# Interface edits in a minibinder against a Nocardia DoxX family protein

The target is a DoxX family protein from Nocardia.

Target sequence: MKKLVGPLSTALGVARIVLGLGYMFNPKLLNIATFGPDGDTPELRITNKMLGVREIIMGSVTLSAARSGSPVLSKSLLASAAADAWDGFGALTTAGASRQAKLSVGFVALTAAALEATAGSLAAER

Starting binder sequence: DFIDILKILIAILKTAVKLLKADQADEGDPDPTTDKAIKTLEALAKFYEKVLKKVEKDDDDDKAKKALQ

Backbone model:
Amino acid sequence: MKKLVGPLSTALGVARIVLGLGYMFNPKLLNIATFGPDGDTPELRITNKMLGVREIIMGSVTLSAARSGSPVLSKSLLASAAADAWDGFGALTTAGASRQAKLSVGFVALTAAALEATAGSLAAER
Amino acid sequence: DFIDILKILIAILKTAVKLLKADQADEGDPDPTTDKAIKTLEALAKFYEKVLKKVEKDDDDDKAKKALQ
Repeated sequence: MKKLVGPLSTALGVARIVLGLGYMFNPKLLNIATFGPDGDTPELRITNKMLGVREIIMGSVTLSAARSGSPVLSKSLLASAAADAWDGFGALTTAGASRQAKLSVGFVALTAAALEATAGSLAAER
Repeated sequence: DFIDILKILIAILKTAVKLLKADQADEGDPDPTTDKAIKTLEALAKFYEKVLKKVEKDDDDDKAKKALQ
């Protein structure tokens, strides 16, 4: 197993759980930080909370697999990469969102997808 | 601010490449998956650098226009 698979997988899983907790318990803060003061709405907070629990579930699977040496680690990372790639594509193609919001969310999500794909591919090698 | 975010993303990608290259050197045998990851992350960082230069130029032009008003 590559030396970096464990640390990178742990960091990615922890980051996803932290982000998920933020969306569940303080979605307003994350929306203002991402989109500015006018980017936070009550309707968006409903979606944020739904996303947050899904992020926690995905991050917990990755983190648990990294800690236990489970063969599911690679699959969880590649699934996370696919999800984040879609998030990046979705952000970049959302008509009506500000250019800065689309680019910021899009590039962050695509970078996460690339790191997850790297970690997942390395984990598949053993 | 997107410029600041992009700079951070480039730094993350370059650090990941550096660590992958160091790990590969320690193993002694080339690994095609690590080679592909290095190439992919390097290409992404170079693309992000091109985007950064374009966005920084556009931002500088906007500030120059406002300063002339």

Every structure described here, and every gain or loss, is estimated by computation rather than measured.

## 1. A16→V + L20→I

In binder helix 1, A16 grazes target L115 and L20 rests on target L4. The mutant scores far above the starting design and becomes the incumbent. V16 packs against L115, I20 keeps L4, and binder D23 gains hydrogen bonds to the backbone of target K3 and L4. Valine may fill a hydrophobic gap, although neither edit is tested alone.

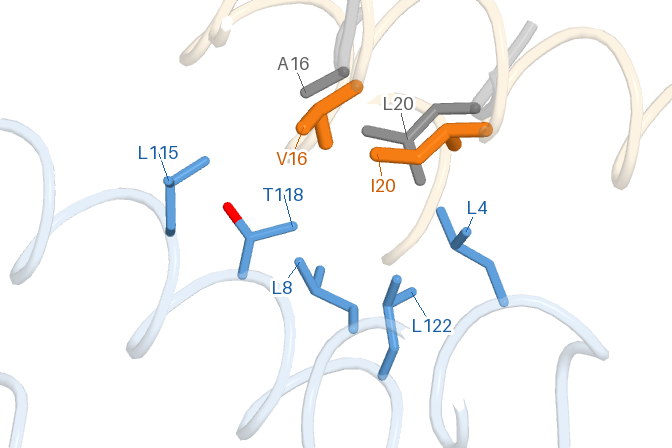
A16→V + L20→I near target L4, L115 and L122, with old side chains gray, new ones orange and target residues blue. These views use one predicted model apiece and draw its polar contacts as dashes; the description keeps to bonds found in a majority of the models.

## 2. L41→H

L41, in binder helix 2, lies against target A114 and T118. Histidine is predicted to be severely damaging. No reliable binding arrangement emerges, plausibly because a polar ring suits this small, largely nonpolar patch poorly.

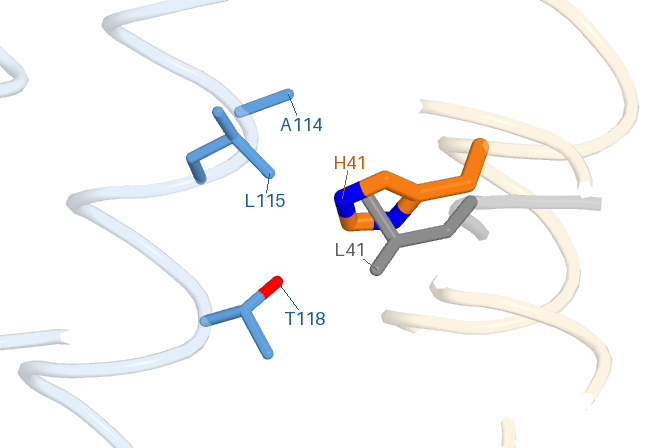
L41→H beside target A114, L115 and T118.

## 3. F2→H + T34→D

Binder F2, at the start of helix 1, contacts target L103, S104 and F107 and forms a backbone hydrogen bond with Q100. T34, in helix 2, skims target K2, L122 and E125. The pair scores far below the incumbent. Its placement is uncertain, and either lost hydrophobic packing or the added charge near E125 could be responsible.

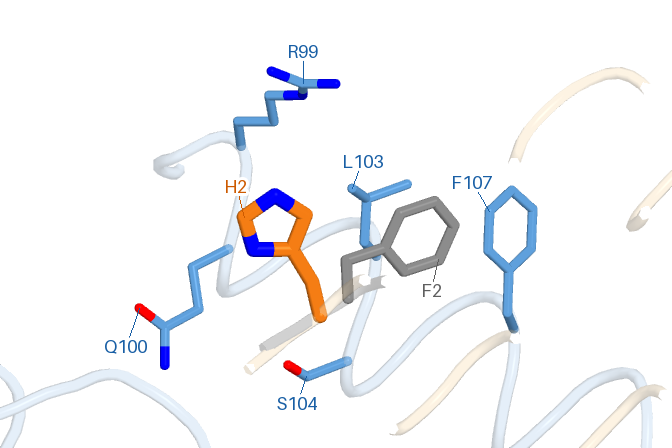
F2→H among target Q100, L103, S104 and F107.

## 4. F2→Y + E27→D

At opposite ends of binder helix 1, F2 covers target L103, S104 and F107, and E27 forms a salt bridge with target K2. This mutant scores below the incumbent. Y2 keeps that packing and adds a hydrogen bond to target R99, but the shorter D27 loses the salt bridge, which may outweigh the gain.

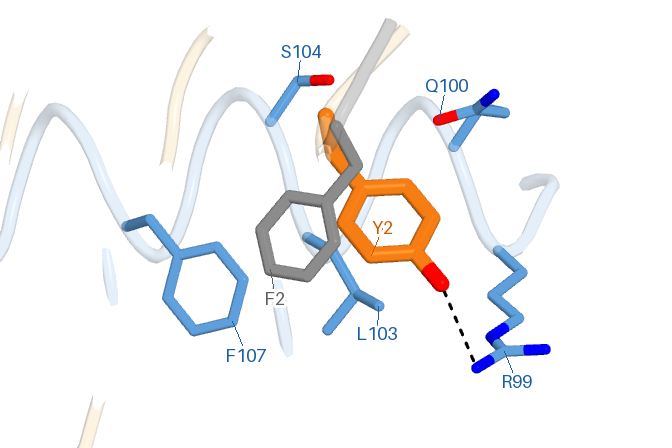
F2→Y with target R99, Q100, L103 and F107.

## 5. Y48→R

Y48, in binder helix 2, packs against target F107 and hydrogen bonds to T111. The edit is predicted to be highly damaging, and the complex cannot be modelled with confidence. Arginine can donate hydrogen bonds, but probably cannot replace the ring against F107.

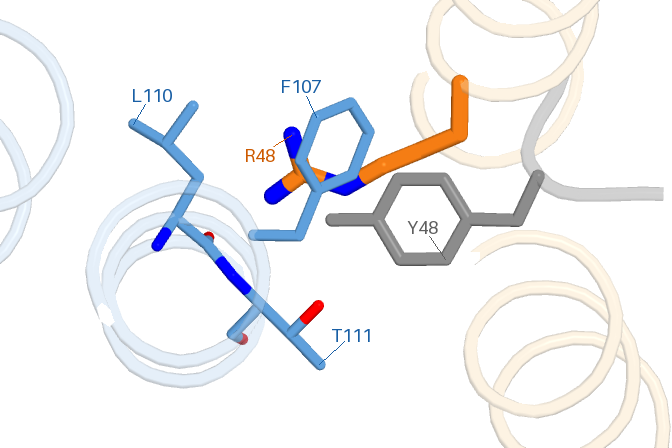
Y48→R facing target F107, L110 and T111.

## 6. F2→Y + D31→E

Binder F2 meets target L103, S104 and F107, while D31, in the binder's loop, lies near the similarly charged target E125. The combination is predicted to be damaging. E31 gains a salt bridge to target K2 but remains near E125, and Y2 reaches target R99 while leaving S104 and F107. Both tyrosine mutants lose the contact between binder V51 and F107, suggesting that the hydroxyl disturbs this cluster, though neither isolates it.

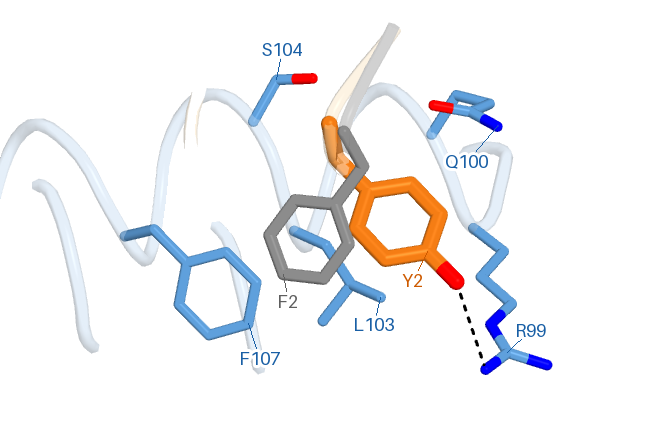
F2→Y near target R99, Q100, L103 and F107.

## 7. F2→V

Here binder F2, the partner of target L103, S104 and F107, changes alone. Valine scores far below the incumbent. It touches only target Q100 and L103, so the position appears to need a side chain long enough to reach F107.

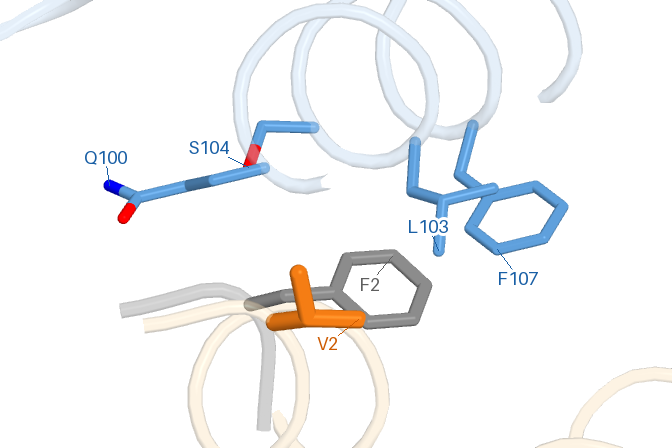
F2→V alongside target Q100, L103, S104 and F107.

## 8. L13→E

L13, midway along binder helix 1, sits on target T111. Glutamate is predicted to be strongly damaging. It still contacts T111, but binder D23 loses its hydrogen bond to target L4, and binder L41 leaves target A114. Partial burial of an unpaired charge is a likely cost.

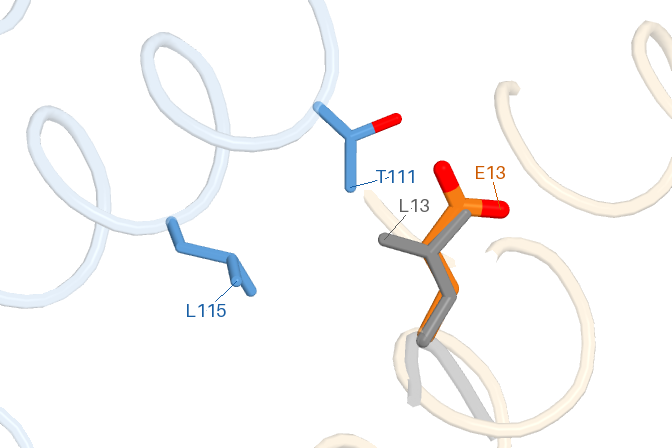
L13→E next to target T111 and L115.

## 9. L9→V + A37→E

L9, in binder helix 1, nestles among target F107, V108 and T111, and A37, in helix 2, just reaches target T118. Together the edits score far below the incumbent, with no dependable model of the complex. Valine may leave a cavity, or glutamate may crowd T118.

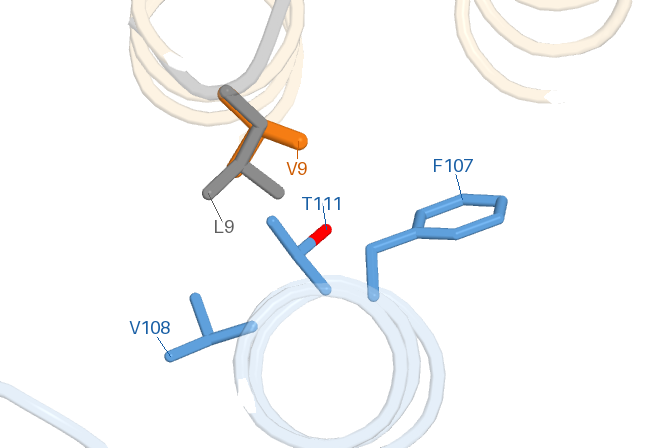
L9→V against target F107, V108 and T111.

## 10. L9→M

Binder L9, which spans target F107, V108 and T111, is now replaced on its own. The mutant scores below the incumbent. Methionine retains V108 and T111 but loses F107, which suggests that leucine's branched shape matters as well as its hydrophobicity.

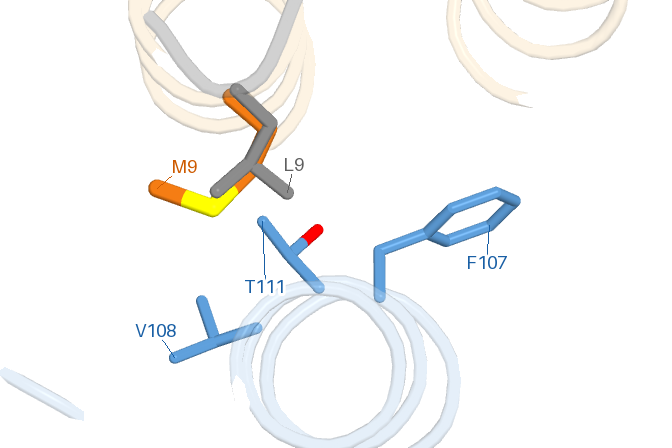
L9→M among target F107, V108 and T111.

## 11. L9→T + L19→I

Both positions lie in binder helix 1, L9 against target F107, V108 and T111, and L19 against target L4. The prediction is that these edits are very damaging. The binder has no well-defined placement. A small, polar threonine may underfill its site, and both new residues are β-branched, which tends to weaken helices.

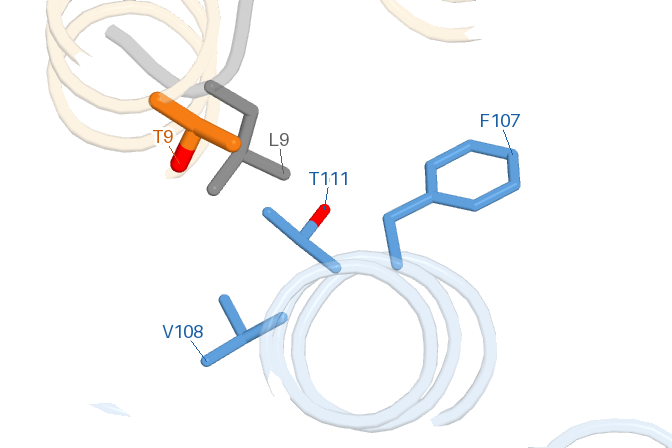
L9→T beside target F107, V108 and T111.

## 12. D23→E + L41→M

D23, late in binder helix 1, touches target K2 and K3 and hydrogen bonds to the backbone of K3 and L4. Binder L41 contacts target A114 and T118. This mutant scores far below the incumbent. E23 keeps the hydrogen bonds and trades K2 for target M1, while M41 loses A114. These modest shifts do not readily explain so large a fall.

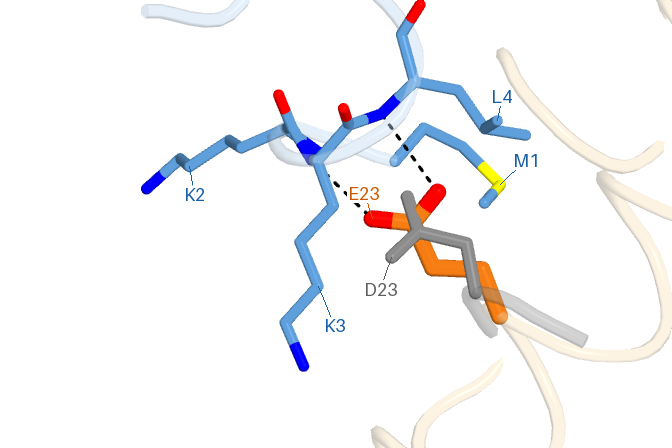
D23→E with target M1, K2, K3 and L4.

## 13. D1→S + I20→L

The binder's N-terminal D1 brushes target Q100, and I20, which reverts to its starting leucine, lies on target L4. The pair is predicted to be advantageous and is carried forward. S1 has no stable target contact, L20 keeps L4, and binder T33 gains packing against target L122. Leucine may suit the helix better, but its share cannot be separated from that of the lost charge.

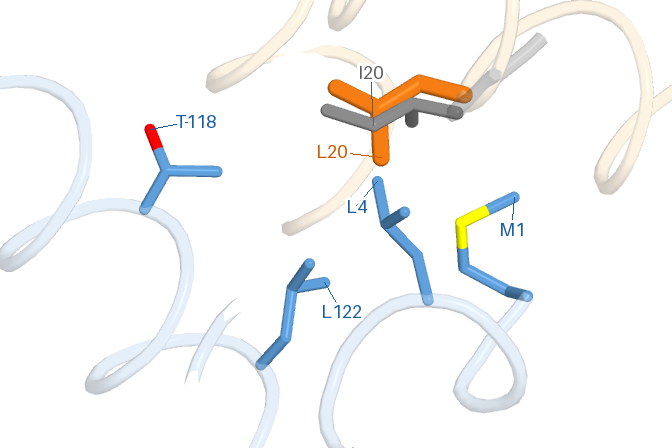
I20→L near target M1, L4, T118 and L122.

## 14. L20→K + T34→S

In the new incumbent, binder L20 contacts target L4 and binder T34 contacts target M1. The mutant scores far below it and yields no trustworthy binding geometry. A charge against the hydrophobic L4 is a plausible cause, although serine may contribute.

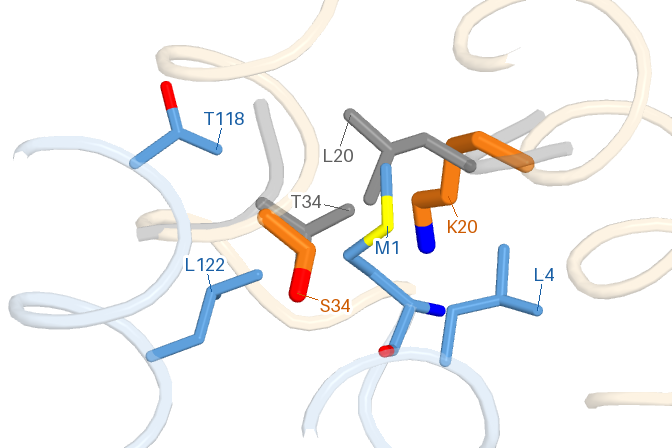
L20→K + T34→S around target M1, L4 and L122.

## 15. D23→W

Binder D23 now lies against target M1 and K3. Tryptophan is predicted to be severely damaging, even though it packs against target K3 and L4. The bulky ring probably suits this lysine-rich loop less well than a small acid that can accept hydrogen bonds from the backbone.

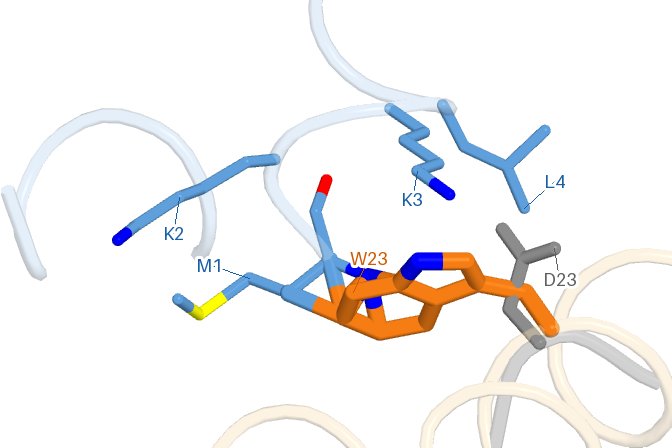
D23→W beside target M1, K2, K3 and L4.

## 16. L20→K + Y48→F

Binder L20 rests on target L4, and binder Y48 engages target F107 and T111. These edits score far below the incumbent, leaving the binding mode unresolved. Phenylalanine lacks the hydroxyl that bonds to T111, but K20 also appears in mutant 14 and could account for the loss by itself.

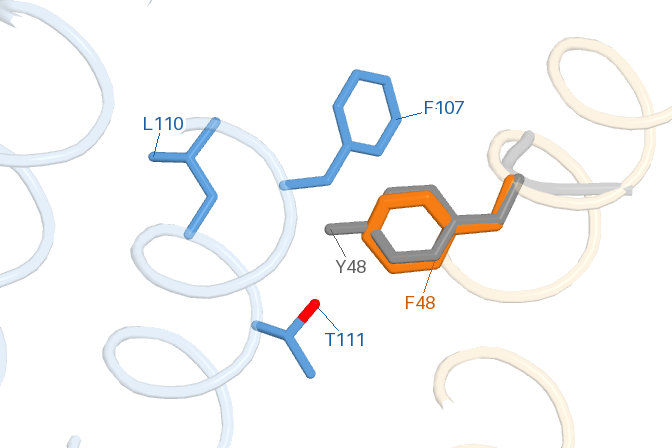
Y48→F, laid onto the earlier design's pose, near target F107, L110 and T111.

## 17. Y48→A

Binder Y48 offers its ring to target F107 and its hydroxyl to target T111. Alanine is predicted to be highly damaging, and no convincing complex results. Together with the arginine mutant, this points to tyrosine as an anchor for helix 2.

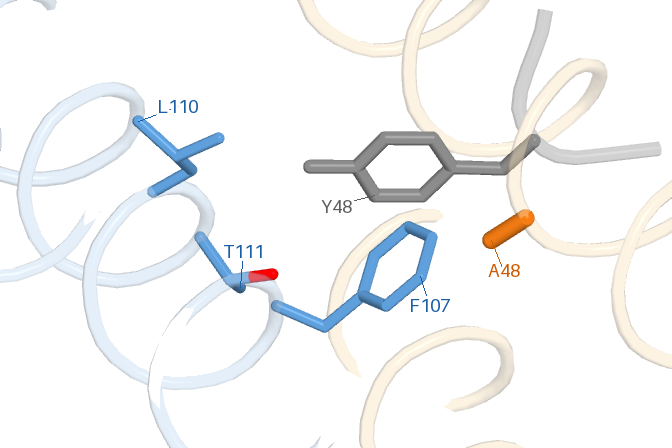
Y48→A opposite target F107, L110 and T111.

## 18. T34→A

T34, early in binder helix 2, touches target M1. Alanine scores above the incumbent and is retained. A34 only grazes target K2 and L122, but binder L20 now packs against both, and binder D23 against K2. The smaller, helix-favoring residue may let its neighbors settle closer to the target.

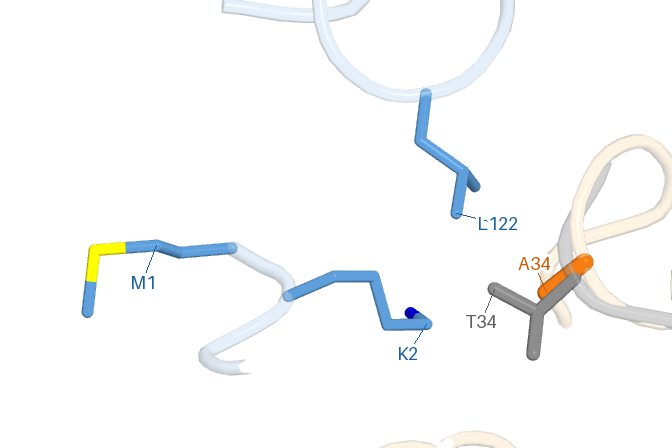
T34→A near target M1, K2 and L122.

## 19. D31→H

Binder D31 now packs against target K2 and forms a salt bridge with it, while remaining near target E125. The edit is predicted to be damaging. H31 contacts target M1 instead, and the packing just gained by binder L20 and D23 disappears. Holding K2 seems to be worth more than relieving repulsion from E125.

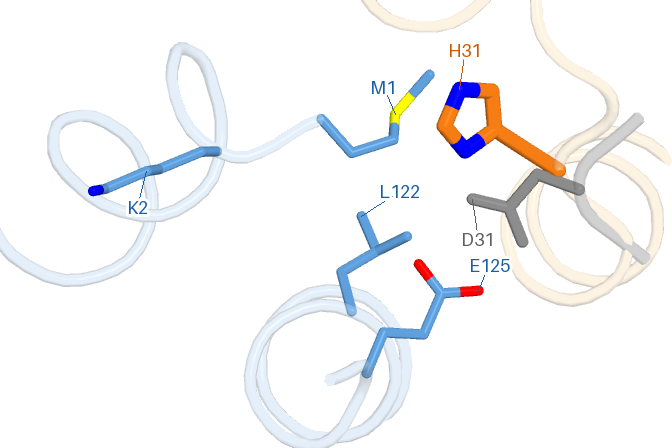
D31→H with target M1, K2, L122 and E125.

## The resulting design and what the predictions favor

Mutant 18 is the best design overall. It carries D1→S + A16→V + T34→A, scores far above the start, and has a confidently predicted interface.

Final binder sequence: SFIDILKILIAILKTVVKLLKADQADEGDPDPTADKAIKTLEALAKFYEKVLKKVEKDDDDDKAKKALQ

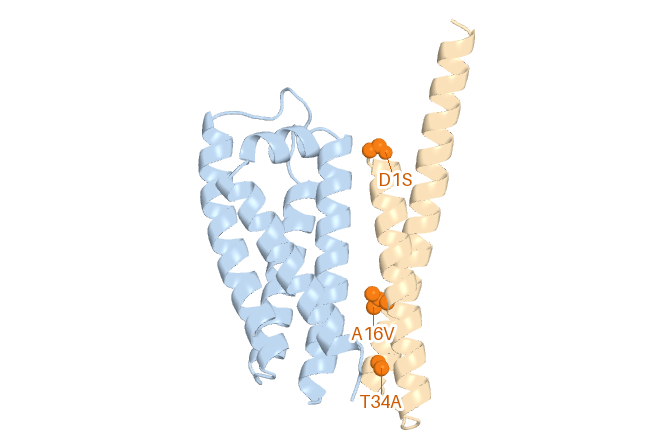
The final complex, with the target pale blue, the binder pale orange and side chains that differ from the start as orange spheres.

The predictions favor a closely fitted hydrophobic face along the target's helical surface from L103 to T118. Around target F107 and T111, the binder does best with phenylalanine at 2, leucine at 9 and 13, and tyrosine at 48. Binder V16 and L41 extend this face to target L115 and A114.

At the target's N terminus, the models favor a hydrophobic residue at binder position 20 against target L4, and a small alanine at binder position 34. They also favor acids suited in length to their partners, with binder D23 bonding to the backbone of target K3 and L4, and binder E27 and D31 pairing with target K2. The preferences at 16, 20 and 27 rest on paired edits and are less certain.

The changes they disfavor are charged or polar residues within the hydrophobic face, smaller replacements for the aromatic anchors, a bulky ring at 23, and loss of the salt bridges to target K2.